# Minibinder variants against an MXAN-0049 immunity protein

The target is a bacterial Immunity MXAN-0049 protein domain-containing protein.

Target sequence: MSERSDEYELSIDGLPPDIERLDLYFDSGNRITDNVDTIDVPYELYPEEYFVDNIIAPTRLGLLINKKVKAIFDSLDIKNIQYLNVRLLEKNTQSINQNYYIANVVGKYACVDKEASKLELFDDGDIQFINKLVLNINNGKDYGHIFRLSEFPSILIISDLLKTALAQNNVAGFKIYKPELFSL

Starting binder sequence: QKTLPEALFEALKEKRKEEGTKPSVMIPHRRKPGESSSSSDDDDENAMYANQYTEEEQAILARLQ

Co-folded model of the target and the binder:
């Protein structure tokens, strides 16, 4: 049950300086090859804010998830996530929270059924908006438990097993939709 | 002819194929105050696990509890 319905989940508004300086992208579906292990992520925790399993951050940071979520991914033997250690640094107190990771989901697959989906496209054919999403899944292909859409890489697709595991553990910080009920 | 374990495996694979391996879209989401948590999934989903997943998958879910 949500005992915190009157409070705000913590979010990160800006990119950490080292992410910008090193030109790092954790949302592209590509593995980072730079020799970087730990990212300092400044935050400011206001009185009515609290930590959440997945902290909303700029999409360029990938997923900012705690040890609980990572343990779920590890239990499913997910091999296509590159993790970086995170030091959350509270701006006012200099407190350090090390219970979080950046998760770079590596791998993109093209599986949008463009005929069955209701899409608004740019002139070059790239997707601008999705009014109804239909996926064309190749039954012979192993997509794993989590991957990005090549056609719209900010969208993550997860297996039913992963969805169930997240729900069983009351993981907060995500919304999960059946594709046909999803729009943006 | 297939052995019983092989026939069961093929039937489960076909069931998943027929139901459409139901992948889901996952979006990072910050809950606003007053918004209900993302608990639109009822506890009835726990009863469904025994019918949808292999023994190995069920064991994984059980260990995560």
């Amino acid at each position: 049950m949500s005992e915190r319905s009157d409070e705000y989940e913590l979010s990160i508004d800006g990119l950490p300086p080292d992410i910008e300086r090193l030109d790092l992208y954790f949302d592209s579906g590509n593995r980072i090859t730079d020799n970087v292990d730990t990212i300092d992520v400044p935050y400011e925790l206001y009185p009515e804010e609290y930590f959440v399993d997945n902290i909303i951050a700029p999409t360029r940071l990938g997923l900012l998830i705690n040890k609980k979520v990572k343990a779920i991914f590890d239990s499913l033997d997910i091999k296509n996530i590159q993790y970086l250690n995170v030091r959350l640094l509270e701006k006012n107190t200099q407190s350090i929270n090390q219970n979080y990771y950046i998760a770079n989901v590596v791998g993109k697959y093209a599986c949008v059924d463009k005929e069955a989906s209701k899409l608004e496209l740019f002139d070059d054919g790239d997707i601008q908006f999705i009014n109804k999403l239909v996926l064309n899944i190749n039954n012979g292909k192993d997509y794993g438990h989590i991957f990005r859409l090549s056609e719209f890489p900010s969208i993550l697709i997860i297996s039913d097993l992963l969805k169930t595991a997240l729900a069983q553990n009351n993981v907060a910080g995500f919304k999960i939709y059946k594709p046909e009920l999803f729009s943006l | 002819q297939k052995t019983l374990p092989e026939a069961l495996f093929e039937a489960l694979k076909e069931k998943r194929k027929e139901e459409g391996t139901k992948p889901s879209v996952m979006i990072p989401h910050r809950r606003k105050p007053g918004e209900s948590s993302s608990s639109s999934d009822d506890d009835d989903e726990n009863a469904m696990y025994a019918n949808q997943y292999t023994e190995e998958e069920q064991a994984i879910l059980a260990r995560l509890q």

All structures and binding effects here are computed predictions that experiments would have to confirm.

## 1. Mutant H29Y

H29Y, in a binder loop, is predicted to be tolerated. Histidine forms a backbone hydrogen bond with target G173 and rests against target F174 and K175, and tyrosine does the same. The hydrogen bond needs no particular side chain, and either flat ring appears able to cover this surface. The starting design remains the baseline.

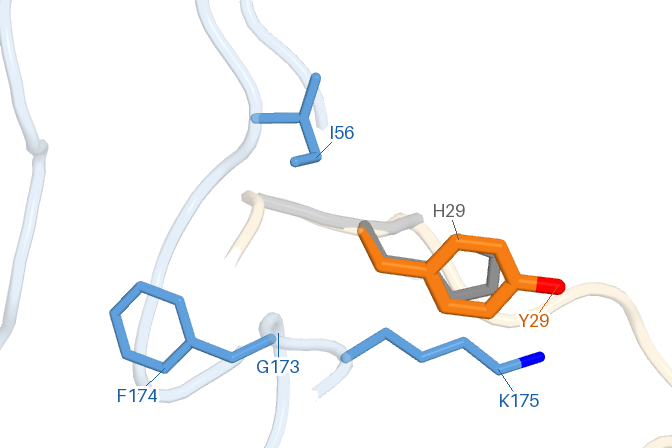
H29Y beside target I56, G173, F174 and K175, with the old side chain in gray, the new one in orange and target residues in blue. These views use one predicted model apiece and draw its polar contacts as dashes; the text counts only contacts that most of the models share.

## 2. Mutant P28V

Replacing P28 in the binder's strand with valine gives a predicted loss. Proline only grazes target N54, I56, L63, G173 and F174. The mutant cannot be placed reliably on the target, so its contacts are unknown. Proline restricts the backbone and may set the strand's course into the following loop, but this is a tentative inference. The baseline keeps P28.

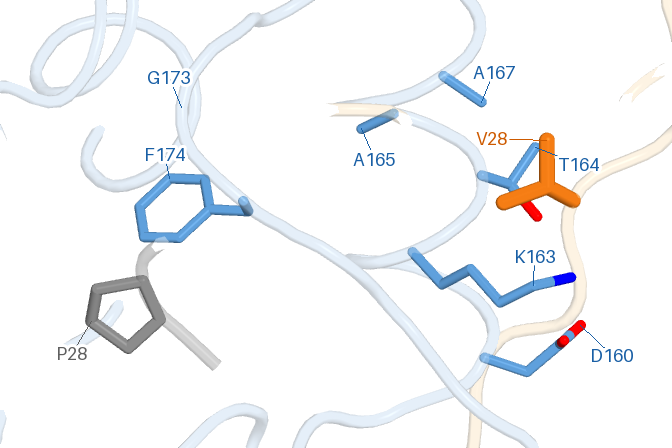
P28V, laid onto the earlier design's pose, with target residues including A167, G173 and F174.

## 3. Mutant S24M

S24M, also in the binder's strand, brings a large predicted gain. Serine offers just a backbone hydrogen bond to target I158. Methionine keeps that bond and adds packing against target D160, K163, I176, Y177 and K178. Its long, flexible, nonpolar side chain probably fills space that serine leaves open, since even lysines offer hydrocarbon stems to lean on.

The pose also shifts. In the binder's first helix, P5, F9 and L12 now meet target Q168, T164 and D160, respectively. Binder P23 loses target I157, and binder R31 gives up hydrogen bonds to the backbone of target R4 and S5. The benefit may therefore reflect the new seating as well as the local packing. This mutant becomes the baseline.

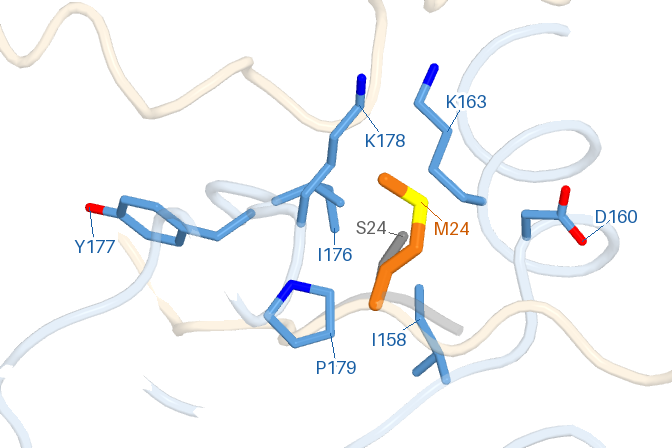
S24M with target I158, D160, K163, I176, Y177, K178 and P179.

## 4. Mutant D44L

The binder loop change D44L is predicted to be damaging. Aspartate lies against target Y177 and hydrogen-bonds to it, whereas leucine finds no lasting partner. Elsewhere, binder D42 loses its salt bridge to target K175, and binder L12 and P23 lose packing, although T21, M26 and I27 gain some. A polar side chain seems to suit this spot better, though the scattered rearrangements make the cause uncertain. D44 stays.

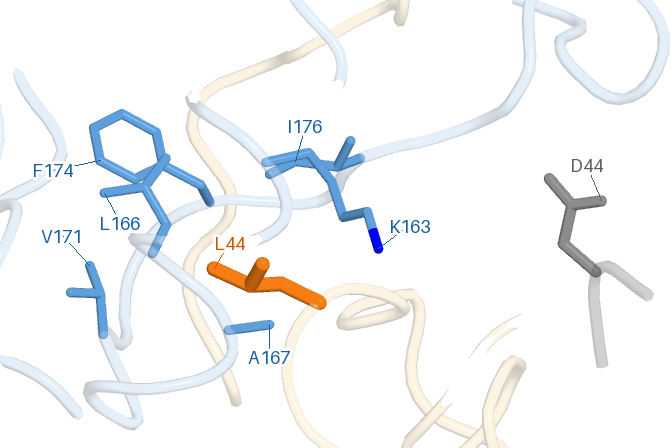
D44L, with the old binder laid onto the new pose, and target K163, L166, A167, V171, F174 and I176.

## 5. Mutant A47S

No clear difference is predicted for A47S in the same binder loop. Alanine touches target K175 and Y177, while serine retains only Y177. A few other contacts lapse, including the salt bridge from binder D42 to target K175. Serine is close to alanine in size, which may be why it fits, but its hydroxyl gains no bond to the target. The baseline is unchanged.

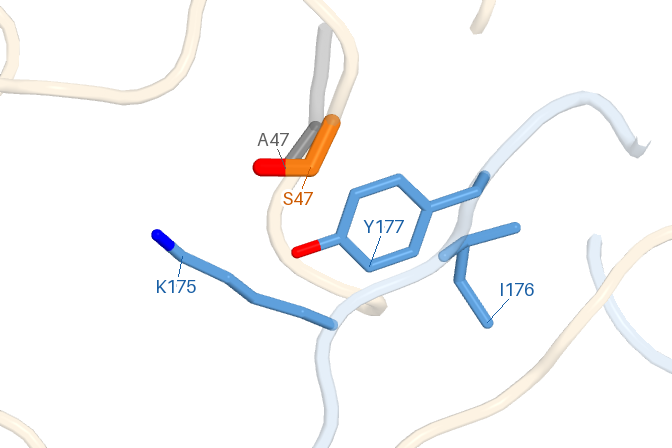
A47S next to target K175, I176 and Y177.

## 6. Mutant E55S

In the binder's second helix, E55S is predicted to be tolerated. Glutamate forms a salt bridge with target K178, and the shorter, uncharged serine has no persistent target contact. The bridge from binder D42 to target K175 disappears too. Salt bridges exposed to water often contribute little, which could be the case here. The change is not carried forward.

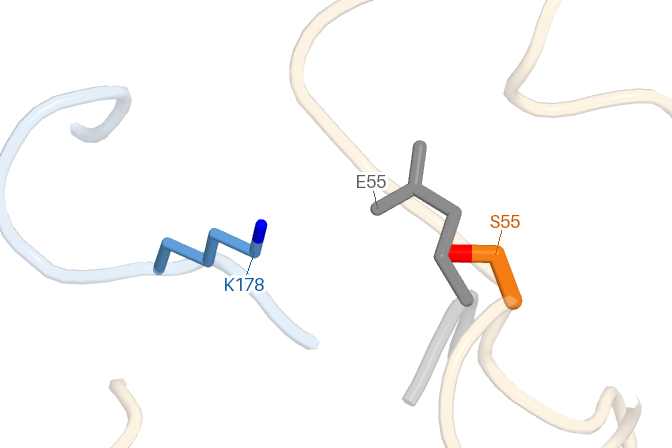
E55S with target K178.

## 7. Mutant F9I

F9I, in the binder's first helix, comes out about even in the prediction. Phenylalanine packs against target L76, L161 and T164. Isoleucine keeps T164, lets go of both leucines and picks up target Q168, which binder P5 no longer touches. The site seems to accept either hydrophobic shape without requiring an aromatic ring. The baseline retains F9.

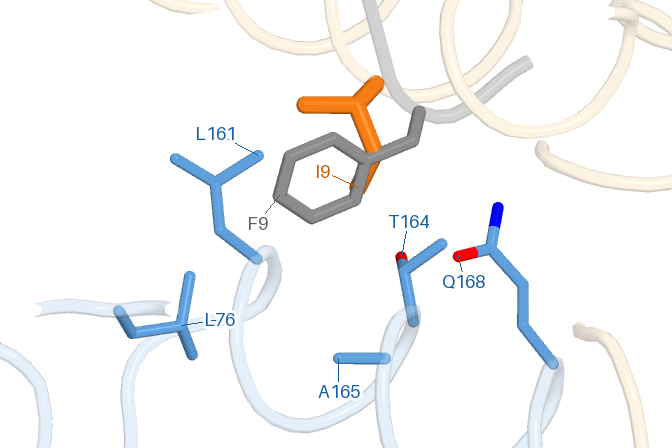
F9I among target L76, L161, T164, A165 and Q168.

## 8. Mutant E57K

A large predicted loss follows E57K in the binder's second helix. In the baseline, glutamate makes a salt bridge with target K163 and both hydrogen-bonds to and packs against target T164. Lysine keeps none of this, and its positive charge is a poor match for K163.

The pose moves, and binder P5, L8 and F9 lose contacts with target Q168, T164 and L161. New contacts from binder M26, I27 and R31 do not make up the difference. E57 may help hold the binder's helices against this part of the target, and it stays in the baseline.

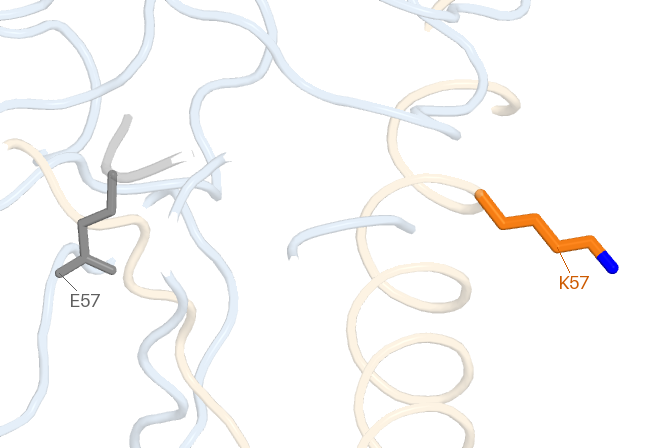
E57K, with the old binder laid onto the new pose and no target residue near enough to draw.

## 9. Mutant E57L

E57L, at the same binder position, is predicted to be severely damaging. Leucine also fails to engage target K163 or T164. Again the pose shifts and binder P5, L8 and F9 shed contacts, while G20, M26 and I27 gain others. Leucine is uncharged, so repulsion cannot explain both results. The likelier common cause is removal of the carboxylate that pairs with K163 and accepts a hydrogen bond from T164. E57 is kept.

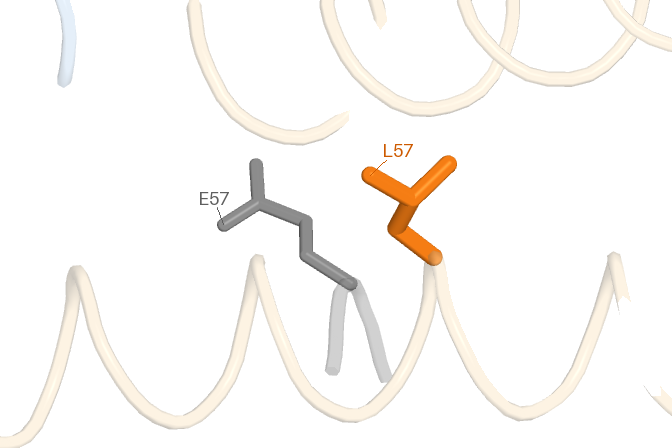
E57L, with the old binder laid onto the new pose and no target residue within drawing range.

## 10. Mutant L12Y

For L12Y, in the binder's first helix, the result is a predicted loss. Leucine and tyrosine both pack against target D160, L161 and T164. Binder N51 gains a backbone hydrogen bond to target V171, and binder E56 moves away from the like charge of target D160. These contacts do not explain the loss, though the bulkier, more polar ring may fit less comfortably. L12 remains.

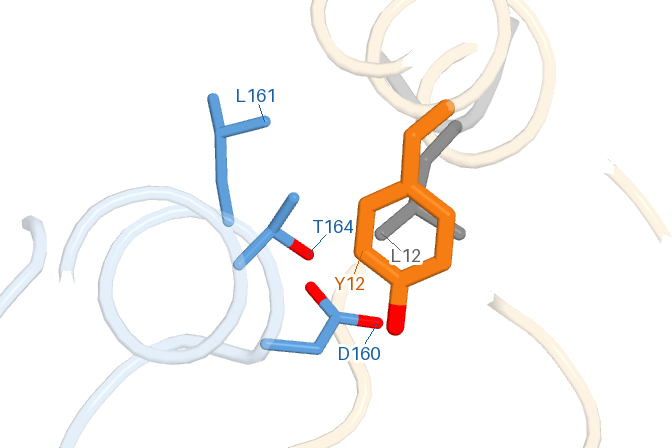
L12Y against target D160, L161 and T164.

## 11. Mutant S37P

S37P, in the binder's long loop, is predicted to be advantageous. Neither serine nor proline stays in contact with the target. Binder D42 loses its salt bridge to target K175 and binder D44 loses its packing on target Y177, so the contacts do not account for the gain. Proline might help by limiting the shapes a flexible, serine-rich stretch can take. The baseline now carries S24M and S37P.

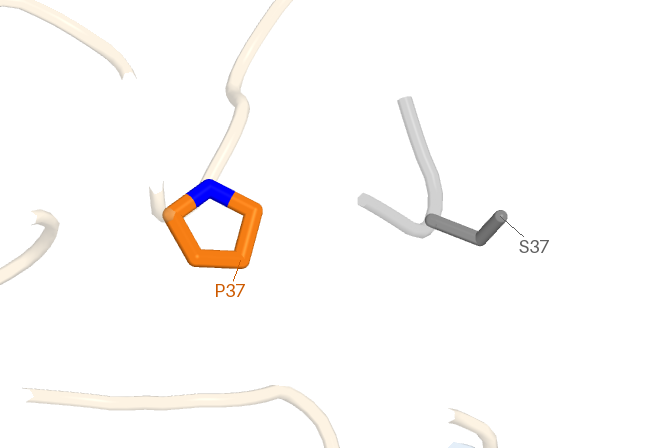
S37P, with the old binder laid onto the new pose and no target residue close enough to show.

## 12. Mutant K32P

The prediction is essentially unchanged by K32P, earlier in that binder loop. Lysine only brushes target Y8, and proline makes no regular contact. Binder D44 regains target Y177 while binder R30 loses target I56. If stiffening helps this loop, the effect seems to depend on where the proline goes. The baseline keeps K32.

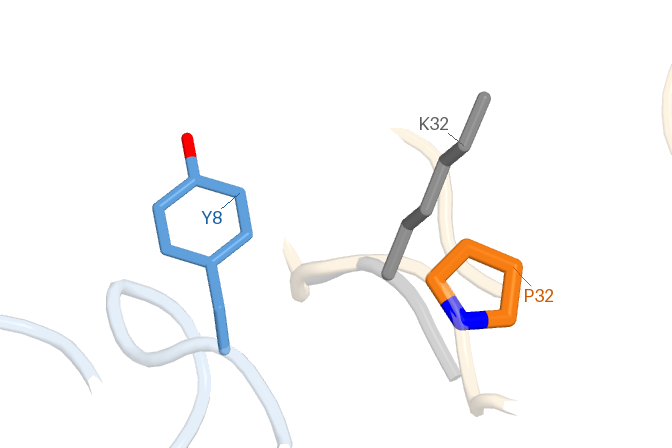
K32P near target Y8.

## 13. Mutant M24D

M24D, in the binder's strand, produces a large predicted loss. The backbone hydrogen bond to target I158 survives, but of methionine's packing partners aspartate keeps only target I176. It also puts a negative charge near target D160. Binder K22 loses its backbone hydrogen bond and packing with D160, and binder F9 loses target T164, although binder P23 regains target I157.

Serine and aspartate both fare much worse than methionine here. This suggests that the site needs nonpolar reach, with charge repulsion a probable extra cost for aspartate. M24 stays.

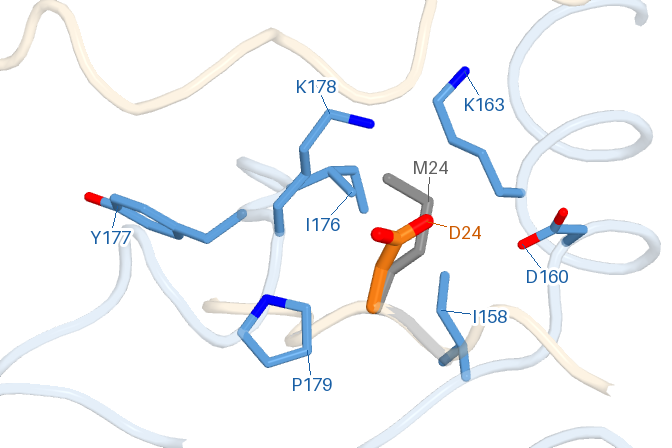
M24D with target I158, D160, K163, I176, Y177, K178 and P179.

## 14. Mutant K2L, P23Y, H29Y, M48I

Together, the binder changes K2L, P23Y, H29Y and M48I give a predicted gain. In the strand, P23 touches target L135 and I137. Tyrosine gives up L135, keeps I137 and extends to target Y143, F147, I157 and S159, a largely hydrophobic patch well suited to an aromatic ring. Nearby, binder T21 also gains target S159.

The other changes lie in loops. Position 2 is out of steady contact as either lysine or leucine, and Y29 repeats histidine's contacts. I48 keeps the backbone hydrogen bond to target I176 but loses methionine's packing on target K163 and I176. Binder Y53 also loses target Q168.

Y23 adds the most visible packing, and H29Y was neutral alone on the starting design, but no mutant isolates the source of this gain. All four changes enter the baseline.

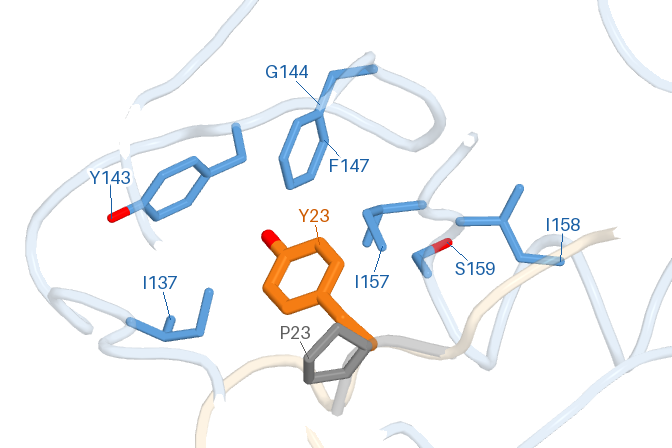
P23Y with target I137, Y143, G144, F147, I157, I158 and S159.

## 15. Mutant E18K

E18K, in the binder's first helix, is predicted to be tolerated with no clear benefit. Neither side chain holds a contact with the target, which probably explains why reversing the charge matters so little. The baseline stays as it is.

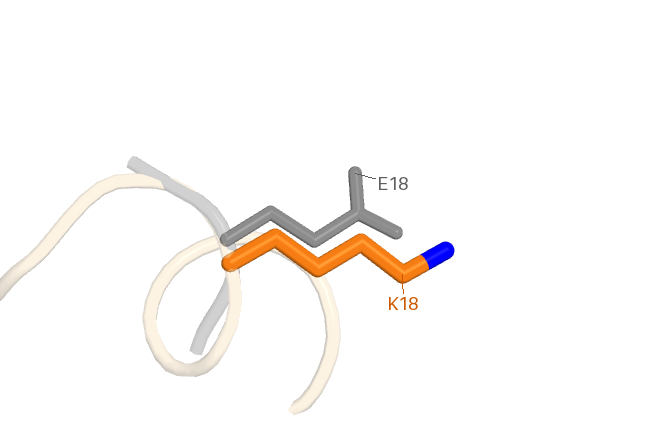
E18K, with no target residue near enough to be drawn.

## The resulting design

The best design carries K2L, P23Y, S24M, H29Y, S37P and M48I. It shows a large predicted gain over the start, and its interface is modelled with confidence.

Final binder sequence: QLTLPEALFEALKEKRKEEGTKYMVMIPYRRKPGESPSSSDDDDENAIYANQYTEEEQAILARLQ

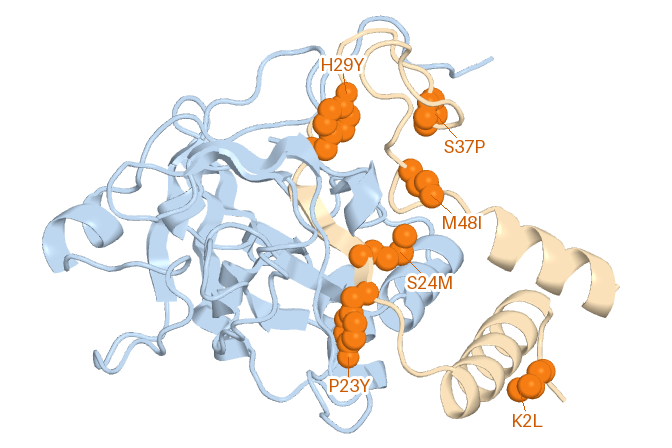
The whole final complex, with the target in pale blue, the binder in pale orange and side chains that differ from the start as orange spheres.

## What the predictions favor

The modelled interface centers on binder residues 24–27, a strand that makes backbone hydrogen bonds with target L156, I158, K175 and Y177 and presents hydrophobic side chains. The predictions favor a long nonpolar residue at binder position 24, where methionine reaches target I176, Y177 and their neighbors. Tyrosine at 23 covers the patch around target Y143 and F147, though its individual benefit is untested. Position 29 accepts histidine or tyrosine.

Along the target helix spanning D160 to Q168, the predictions favor glutamate at binder position 57 to meet target K163 and T164. Leucine is preferred to tyrosine at binder position 12, while either phenylalanine or isoleucine serves at 9. Binder P28, D44 and P37 are also favored over the alternatives tried, for less certain reasons, and positions 18, 32, 47 and 55 show some latitude.

The main things to avoid are a short or acidic side chain at binder position 24, beside target D160, and removal of the acid at binder position 57, facing target K163.